# Designing a minibinder for a tick cystatin-like protein

An exposed β-strand edge offers backbone hydrogen bonds, but those bonds say little about which partner should make them. To be selective, a binder must also fit the neighbouring side chains, covering greasy surfaces while leaving polar groups with partners. That is the problem posed by this site, a strand edge beside a helix on salivary cystatin-L2-like isoform X2 from Rhipicephalinae ticks.

The target sequence, which may be one domain of the protein: MKAVEMAHCTLASHALTTLLLLSSYANSALVGGWRKQDPHHNAGYLQLAHYVASSQTHGLKNYNTVVRLLEVSTQVVAGLNYRLIFTTARTNCVIGRVEYSPHVCRPVSESEHDITLFI

The starting 72-residue minibinder: MKLLILDIPIDTENLEILGAYLYNEDEERVEYKLSEEEKKEMLEIIKETVKKEKEENPDEEIELVVVRQPLQ

The predicted pose of the binder on its target:
């Protein structure tokens, strides 16, 4: 009873724990690659891009905003990795004087290092 | 207009943002250091994002699941 049952229970317990760990690692390792998501299907993607773009304030006087979210990819690697590809432009919102908002802080005329000026 | 690439690795077992990496095609990769407040706010957005992803794709390999493990 003990020896055989312990061996089977131990093997089953290791298999379950290994399956859980392997499932986590297997999802990360097997997928290893990136899965593309529809950027417009989930408002959370754009919200995340706006948050990060508006948080990049070092050396800036005005907030940047997201102009277009071009690509969203996810990768399962011992967790989750988001990759967002988006464009930004400078806004009329002065950092520290207004609270950033995608609805309020719109792109203005851009330098030639950004995109085409609005004519 | 700048094209930016943002990578955000997340520890889904501890529900923790591990870091952020921001770069563009013209410049070297820059680590974006997150304050604790930034981590908290981004994590809230990510939690809702993942919730929607799982609702639309229940078979999705992406999970924010607290793995029920024996203590320690």
């Amino acid at each position: 009873m003990k020896a055989v049952e312990m061996a089977h229970c131990t093997l089953a317990s290791h298999a379950l724990t290994t399956l859980l760990l392997l499932s986590s690692y297997a999802n990360s390792a097997l997928v290893g690659g990136w899965r593309k998501q529809d950027p417009h299907h989930n408002a959370g993607y754009l919200q995340l891009a706006h948050y990060v773009a508006s948080s990049q304030t070092h050396g800036l006087k005005n907030y940047n905003t997201v102009v277009r979210l071009l690509e969203v990819s996810t990768q399962v690697v011992a967790g989750l990795n988001y990759r967002l590809i988006f464009t930004t432009a400078r806004t009329n919102c002065v950092i520290g004087r207004v609270e950033y908002s995608p609805h309020v802080c719109r792109p203005v005329s851009e330098s030639e290092h950004d995109i085409t000026l609005f004519i | 207009m700048k094209l930016l690439i943002l990578d955000i690795p997340i520890d889904t077992e501890n529900l923790e943002i591990l870091g952020a990496y921001l770069y563009n095609e013209d410049e070297e990769r820059v680590e974006y250091k997150l304050s604790e407040e930034e981590k908290k706010e981004m994590l809230e957005i990510i939690k809702e994002t993942v919730k929607k992803e799982k609702e639309e794709n229940p078979d999705e390999e992406i999970e924010l699941v607290v793995v029920r493990q024996p203590l320690q």

The binder's first strand pairs with target L80 through T88, while its helix lies against the target's helix. Every replacement below is in the binder. All structures and changes in binding are computed predictions, and none has been checked by experiment.

## 1. P9W + K52W

P9W + K52W is predicted to be damaging and is dropped. In the binder's first strand, W9 rests against target N81, which proline only grazed. In its helix, W52 keeps the lysine's contact with target N42 and adds H41. Elsewhere, binder L6 loses target F86 and binder M42 loses target V52. The large rings may gain polar edge contacts at the expense of central packing.

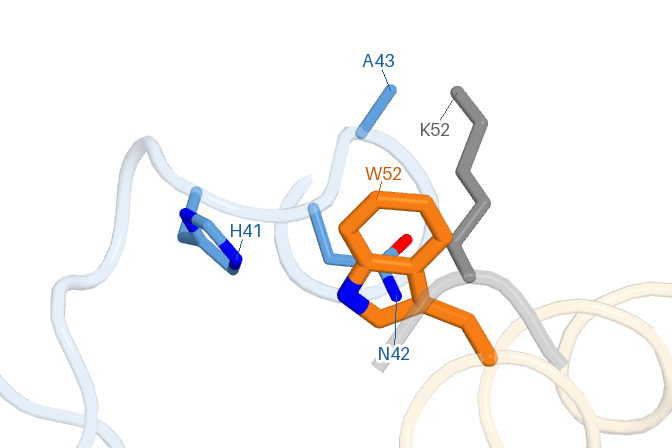
K52W beside target H41, N42 and A43, with the old side chain gray, the new one orange and target residues blue. Here and below, any dashes link polar atoms that lie close in one sampled model; the text follows the consensus of the predictions, so the two can differ.

## 2. I5A + L6I

This candidate, I5A + L6I, is expected to be a weaker binder than the start. Alanine gives up most of the strand isoleucine's packing against target R83 and I85. I6 keeps the backbone bond to target L84 and the contact with V52, but trades F86 for L84. Lost bulk, altered branching or both could be responsible.

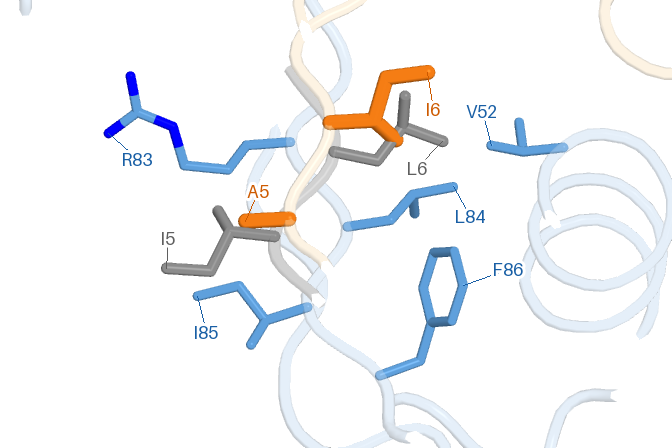
L6I and I5A with target V52, R83, L84, I85 and F86.

## 3. L4T + E38D

L4T + E38D is predicted to be tolerated, with no clear gain, so the start is kept. Threonine, a good strand former, preserves both the backbone bond and the packing with target F86. On the binder helix, D38 gains a hydrogen bond to target Y51 as binder E41 loses one, perhaps an even exchange.

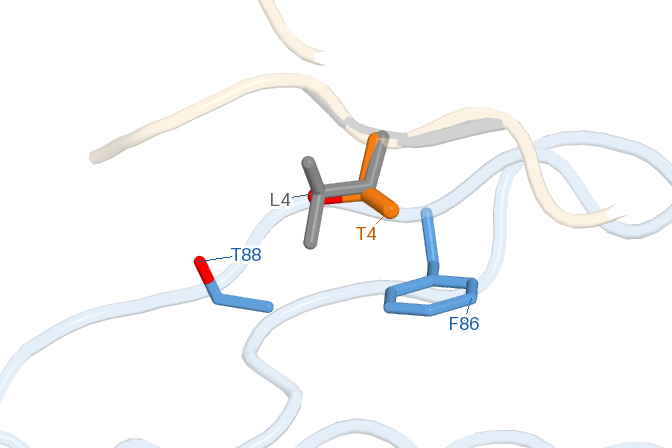
L4T beside target F86 and T88.

## 4. D7E + I8F

Weaker binding is expected from D7E + I8F, which is set aside. E7 retains the salt bridge to target R83, and F8 adds target Y82 to the isoleucine's packing on L48. However, the binder shifts, separating its L6 from target F86 and its I46 from target Y82. Longer side chains on this strand may disturb the fit around them.

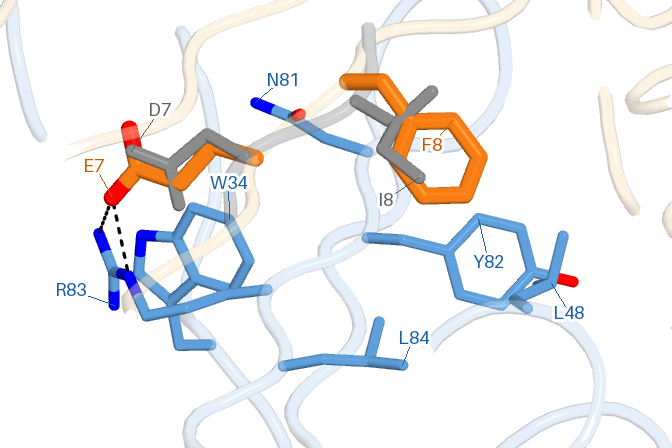
I8F and D7E with target W34, L48, N81, Y82, R83 and L84.

## 5. M1E + T49I

M1E + T49I is predicted to be advantageous and becomes the best design so far. At the binder's N-terminus, glutamate keeps methionine's contacts with target V67 and T87 and adds a salt bridge to R68. In the helix, I49 retains threonine's contacts with target N42, G44, Y45 and Y82 and also reaches L48, as the binder settles into a shifted position. Charge pairing and added hydrophobic cover are both plausible benefits, but their shares cannot be separated.

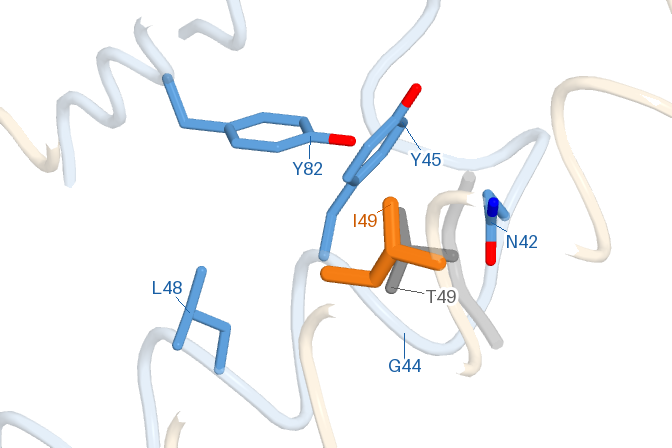
T49I among target N42, G44, Y45, L48 and Y82.

## 6. E31H + V50I

Adding E31H + V50I is expected to give a stronger binder, and this becomes the best design so far. Loop residue E31 only brushed target Q56, whereas histidine lies against target H58. Helix position 50 remains at the fringe of target L80 and Y82 with either side chain. The histidine contact is the visible difference, although neither replacement is tested alone.

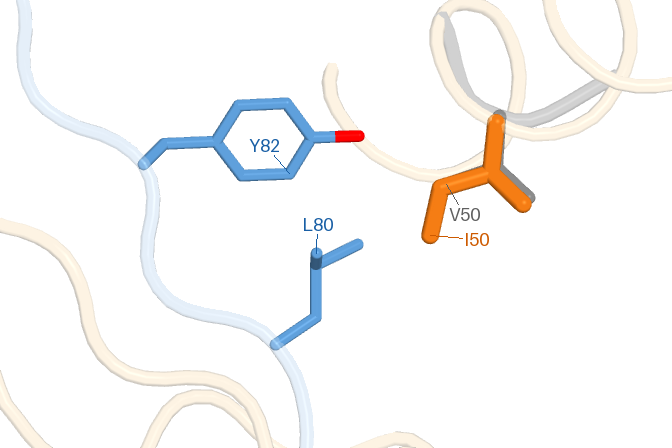
V50I near target L80 and Y82.

## 7. D26K + I62Y

D26K + I62Y is predicted to be tolerated but offers no advantage, and is not kept. Neither loop position holds a lasting contact with the target, before or after. That probably explains why a charge reversal and a new aromatic ring matter so little.

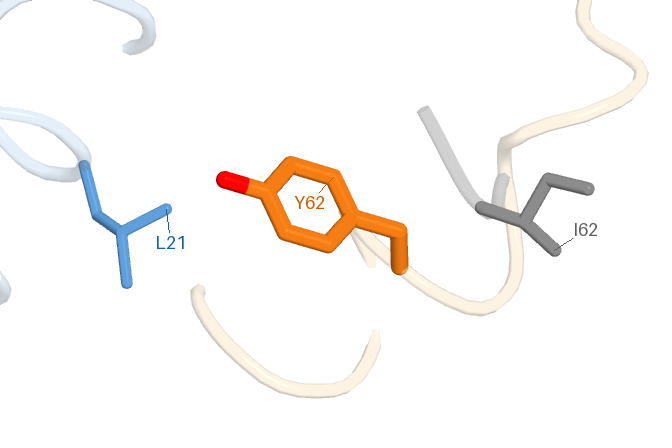
I62Y shown with target L21.

## 8. L22K + I62Y

For L22K + I62Y, the prediction is weaker binding than the best design so far. Leucine on the binder's third strand covers target V52 and Q56, while lysine finds no stable partner and the binder shifts. Y62 again stays clear of the target. Since I62Y was tolerated in candidate 7, losing the leucine is the likelier cause.

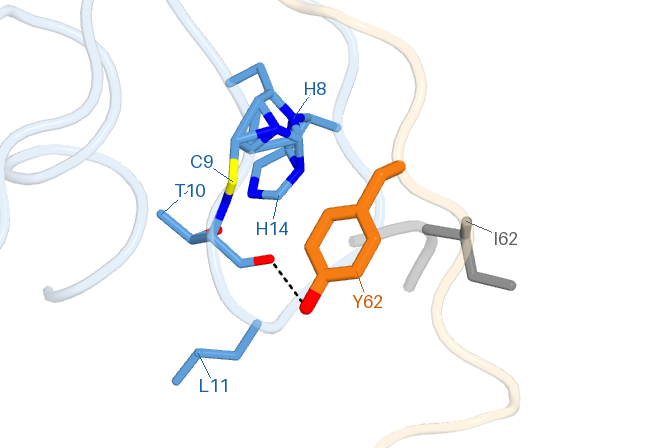
I62Y with target H8, C9, T10, L11 and H14, the old binder superimposed on the new pose.

## 9. Y32I + I62Y

Y32I + I62Y is predicted to be severely damaging and is discarded. The binder's loop tyrosine spans target V52, S55 and Q56 and hydrogen-bonds to S55, but isoleucine reaches only Q56. The neighbouring binder H31 also loses target H58. With Y62 still making no lasting contact, the result suggests that the ring and hydroxyl of Y32 help anchor this loop.

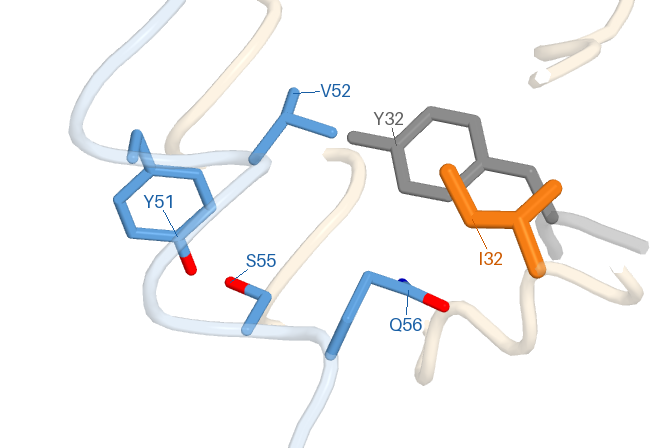
Y32I against target Y51, V52, S55 and Q56.

## 10. I8V + I50V

I8V + I50V is expected to leave binding about unchanged, and both isoleucines stay. V8 keeps its backbone bond to target Y82 but loses L48, which binder L6 picks up while leaving L84 and F86. V50 now touches target Y82. The packing seems able to rearrange around these small trims.

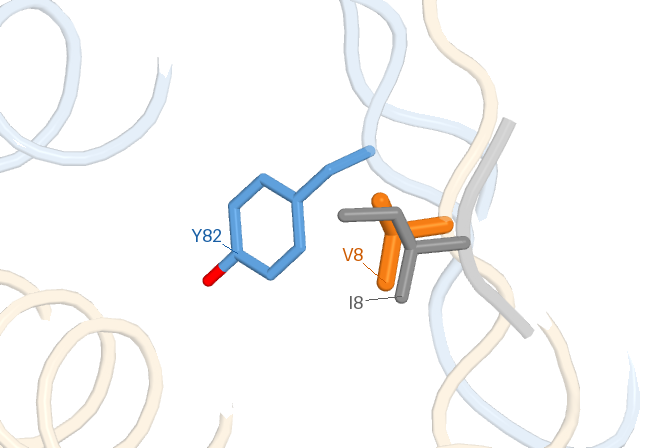
I8V beside target Y82, with the old binder overlaid on the new pose.

## 11. K52L + E53W

A much weaker binder is expected from K52L + E53W, so it goes no further. Late in the binder helix, L52 retains little of lysine's contact with target N42. W53 lies against target Q37, abandoning the glutamate's hydrogen bonds to Y45 and Y82, and the binder shifts. Tryptophan cannot accept those bonds as a carboxylate does, which may account for part of the loss.

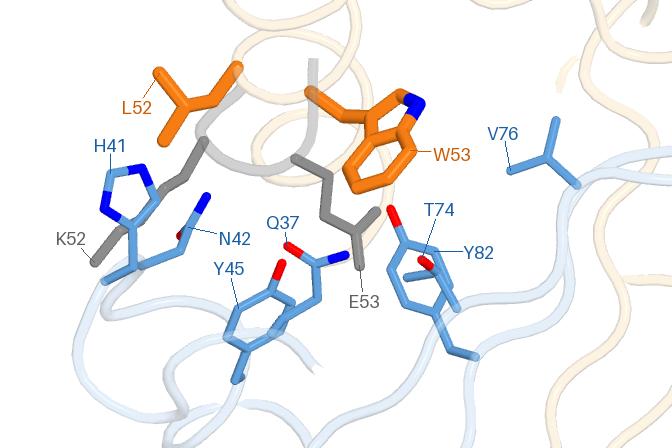
E53W and K52L with target Q37, H41, N42, Y45, T74, V76 and Y82.

## 12. I10M + E53Y

I10M + E53Y is predicted to be highly damaging and is rejected. Strand residue I10 had bonded to the backbone of target L80 and packed against L80 and Y82, while E53 engaged target Y45 and Y82. The candidate cannot be placed reliably on the target, so its contacts offer no explanation. It shares the loss of E53 with candidate 11, though I10M could also contribute.

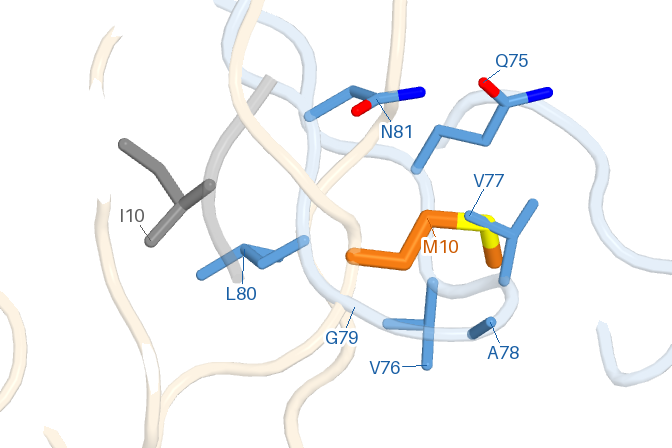
I10M with target Q75, V76, V77, A78, G79, L80 and N81, the variant superimposed on the earlier design's pose.

## 13. M42A + I50V

With M42A + I50V, predicted binding is far weaker, and the pair is dropped. Alanine in the binder helix still touches target Y51, and V50 touches target Y82. Farther away, binder H31 loses target H58 and binder Y32 loses its bond to target S55. Because I50V was tolerated in candidate 10, suspicion falls on M42A. Methionine's bulk may support the surrounding packing, though the local contacts do not explain so large a loss.

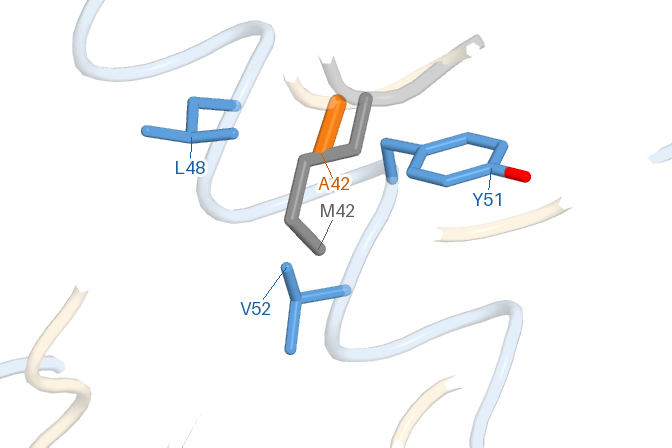
M42A near target L48, Y51 and V52.

## 14. E38I + I49Y

E38I + I49Y is predicted to be very damaging and is not carried forward. I38 exchanges a backbone-mediated hydrogen bond with target Y51 for packing on L48 and Y51. Y49 leaves all of the isoleucine's partners, including target Y45, L48 and Y82, for Q37 and a hydrogen bond to T74. The binder shifts, possibly because tyrosine is too large for the space that threonine and isoleucine occupy.

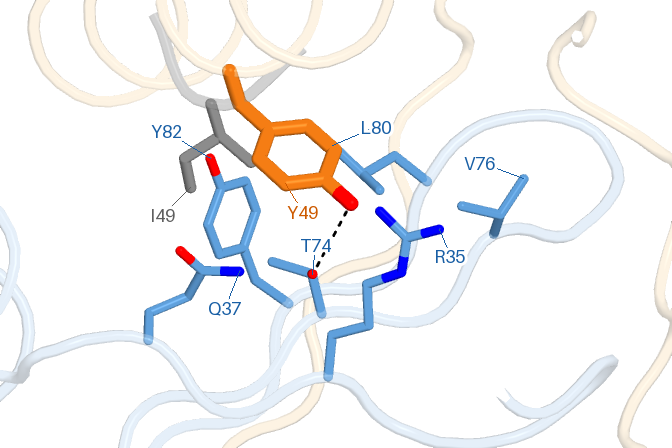
I49Y with target R35, Q37, T74, V76, L80 and Y82, the old binder overlaid on the new pose.

## 15. L6E + I46M

The pair L6E + I46M is expected to make a far weaker binder and is discarded. Strand residue L6 had nestled among target V52, L84 and F86, and helix residue I46 against target L48. No dependable placement emerges for this candidate. Burying a carboxylate in that greasy patch would be costly, but the effect of I46M cannot be separated out.

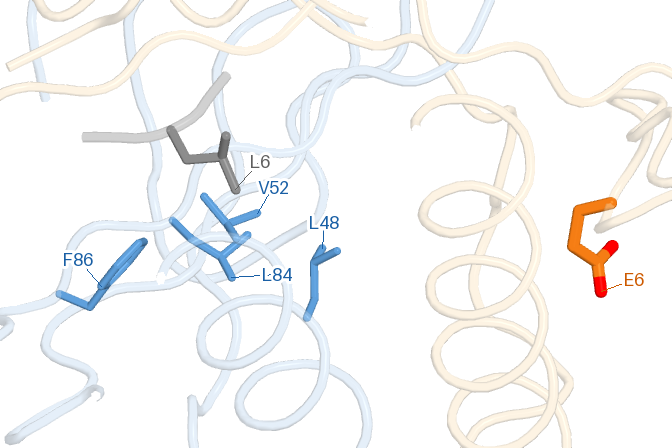
L6E with target L48, V52, L84 and F86, the variant superimposed on the earlier design's pose.

## 16. L22A + K52E

L22A + K52E is predicted to be strongly damaging and is left behind. Alanine loses the leucine's hold on target V52 and Q56, and the binder shifts. E52 keeps contact with target N42 and even adds a hydrogen bond. The parallel with candidate 8 suggests that L22 matters, although the charge reversal may add to the loss.

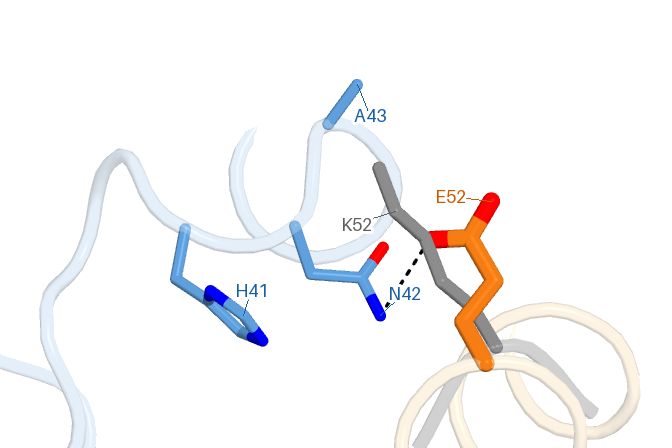
K52E beside target H41, N42 and A43.

## The final design

The best design overall is candidate 6, carrying M1E + E31H + T49I + V50I. It is predicted to be a much stronger binder than the start, with a confidently modelled interface.

Its sequence: EKLLILDIPIDTENLEILGAYLYNEDEERVHYKLSEEEKKEMLEIIKEIIKKEKEENPDEEIELVVVRQPLQ

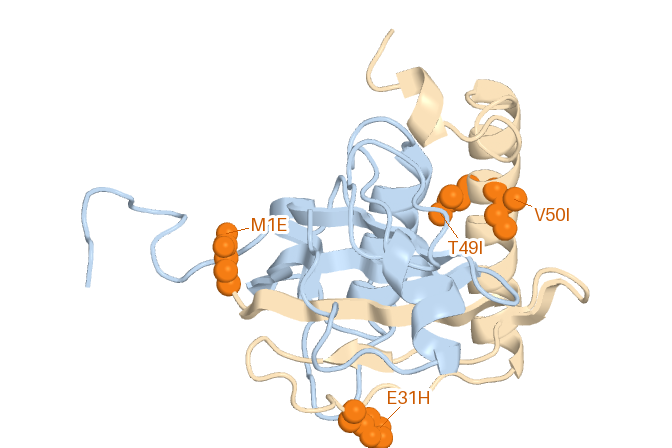
The final complex, with the target pale blue, the binder pale orange and side chains that differ from the start as orange spheres.

## What this target wants

The predictions favor a binder strand that pairs with the target's backbone through positions 2, 4, 6, 8 and 10. Its side chains are largely aliphatic, with leucine at 6 facing target V52, L84 and F86. Acids at binder positions 1 and 7 meet target R68 and R83.

Against the target helix and the loop after it, the favored binder residues are leucine at 22, histidine at 31, tyrosine at 32 and methionine at 42. Isoleucine at 49 fits among target Y45, L48 and Y82, and glutamate at 53 hydrogen-bonds to both tyrosines. Binder positions 26 and 62 appear permissive, while 4, 8, 38 and 50 accept certain smaller residues.

The predictions argue against charge at binder position 6, shrinking 22, 32 or 42, and large aromatics at 8, 49, 52 or 53. Every replacement was made as part of a pair, so these preferences for single positions remain inferences.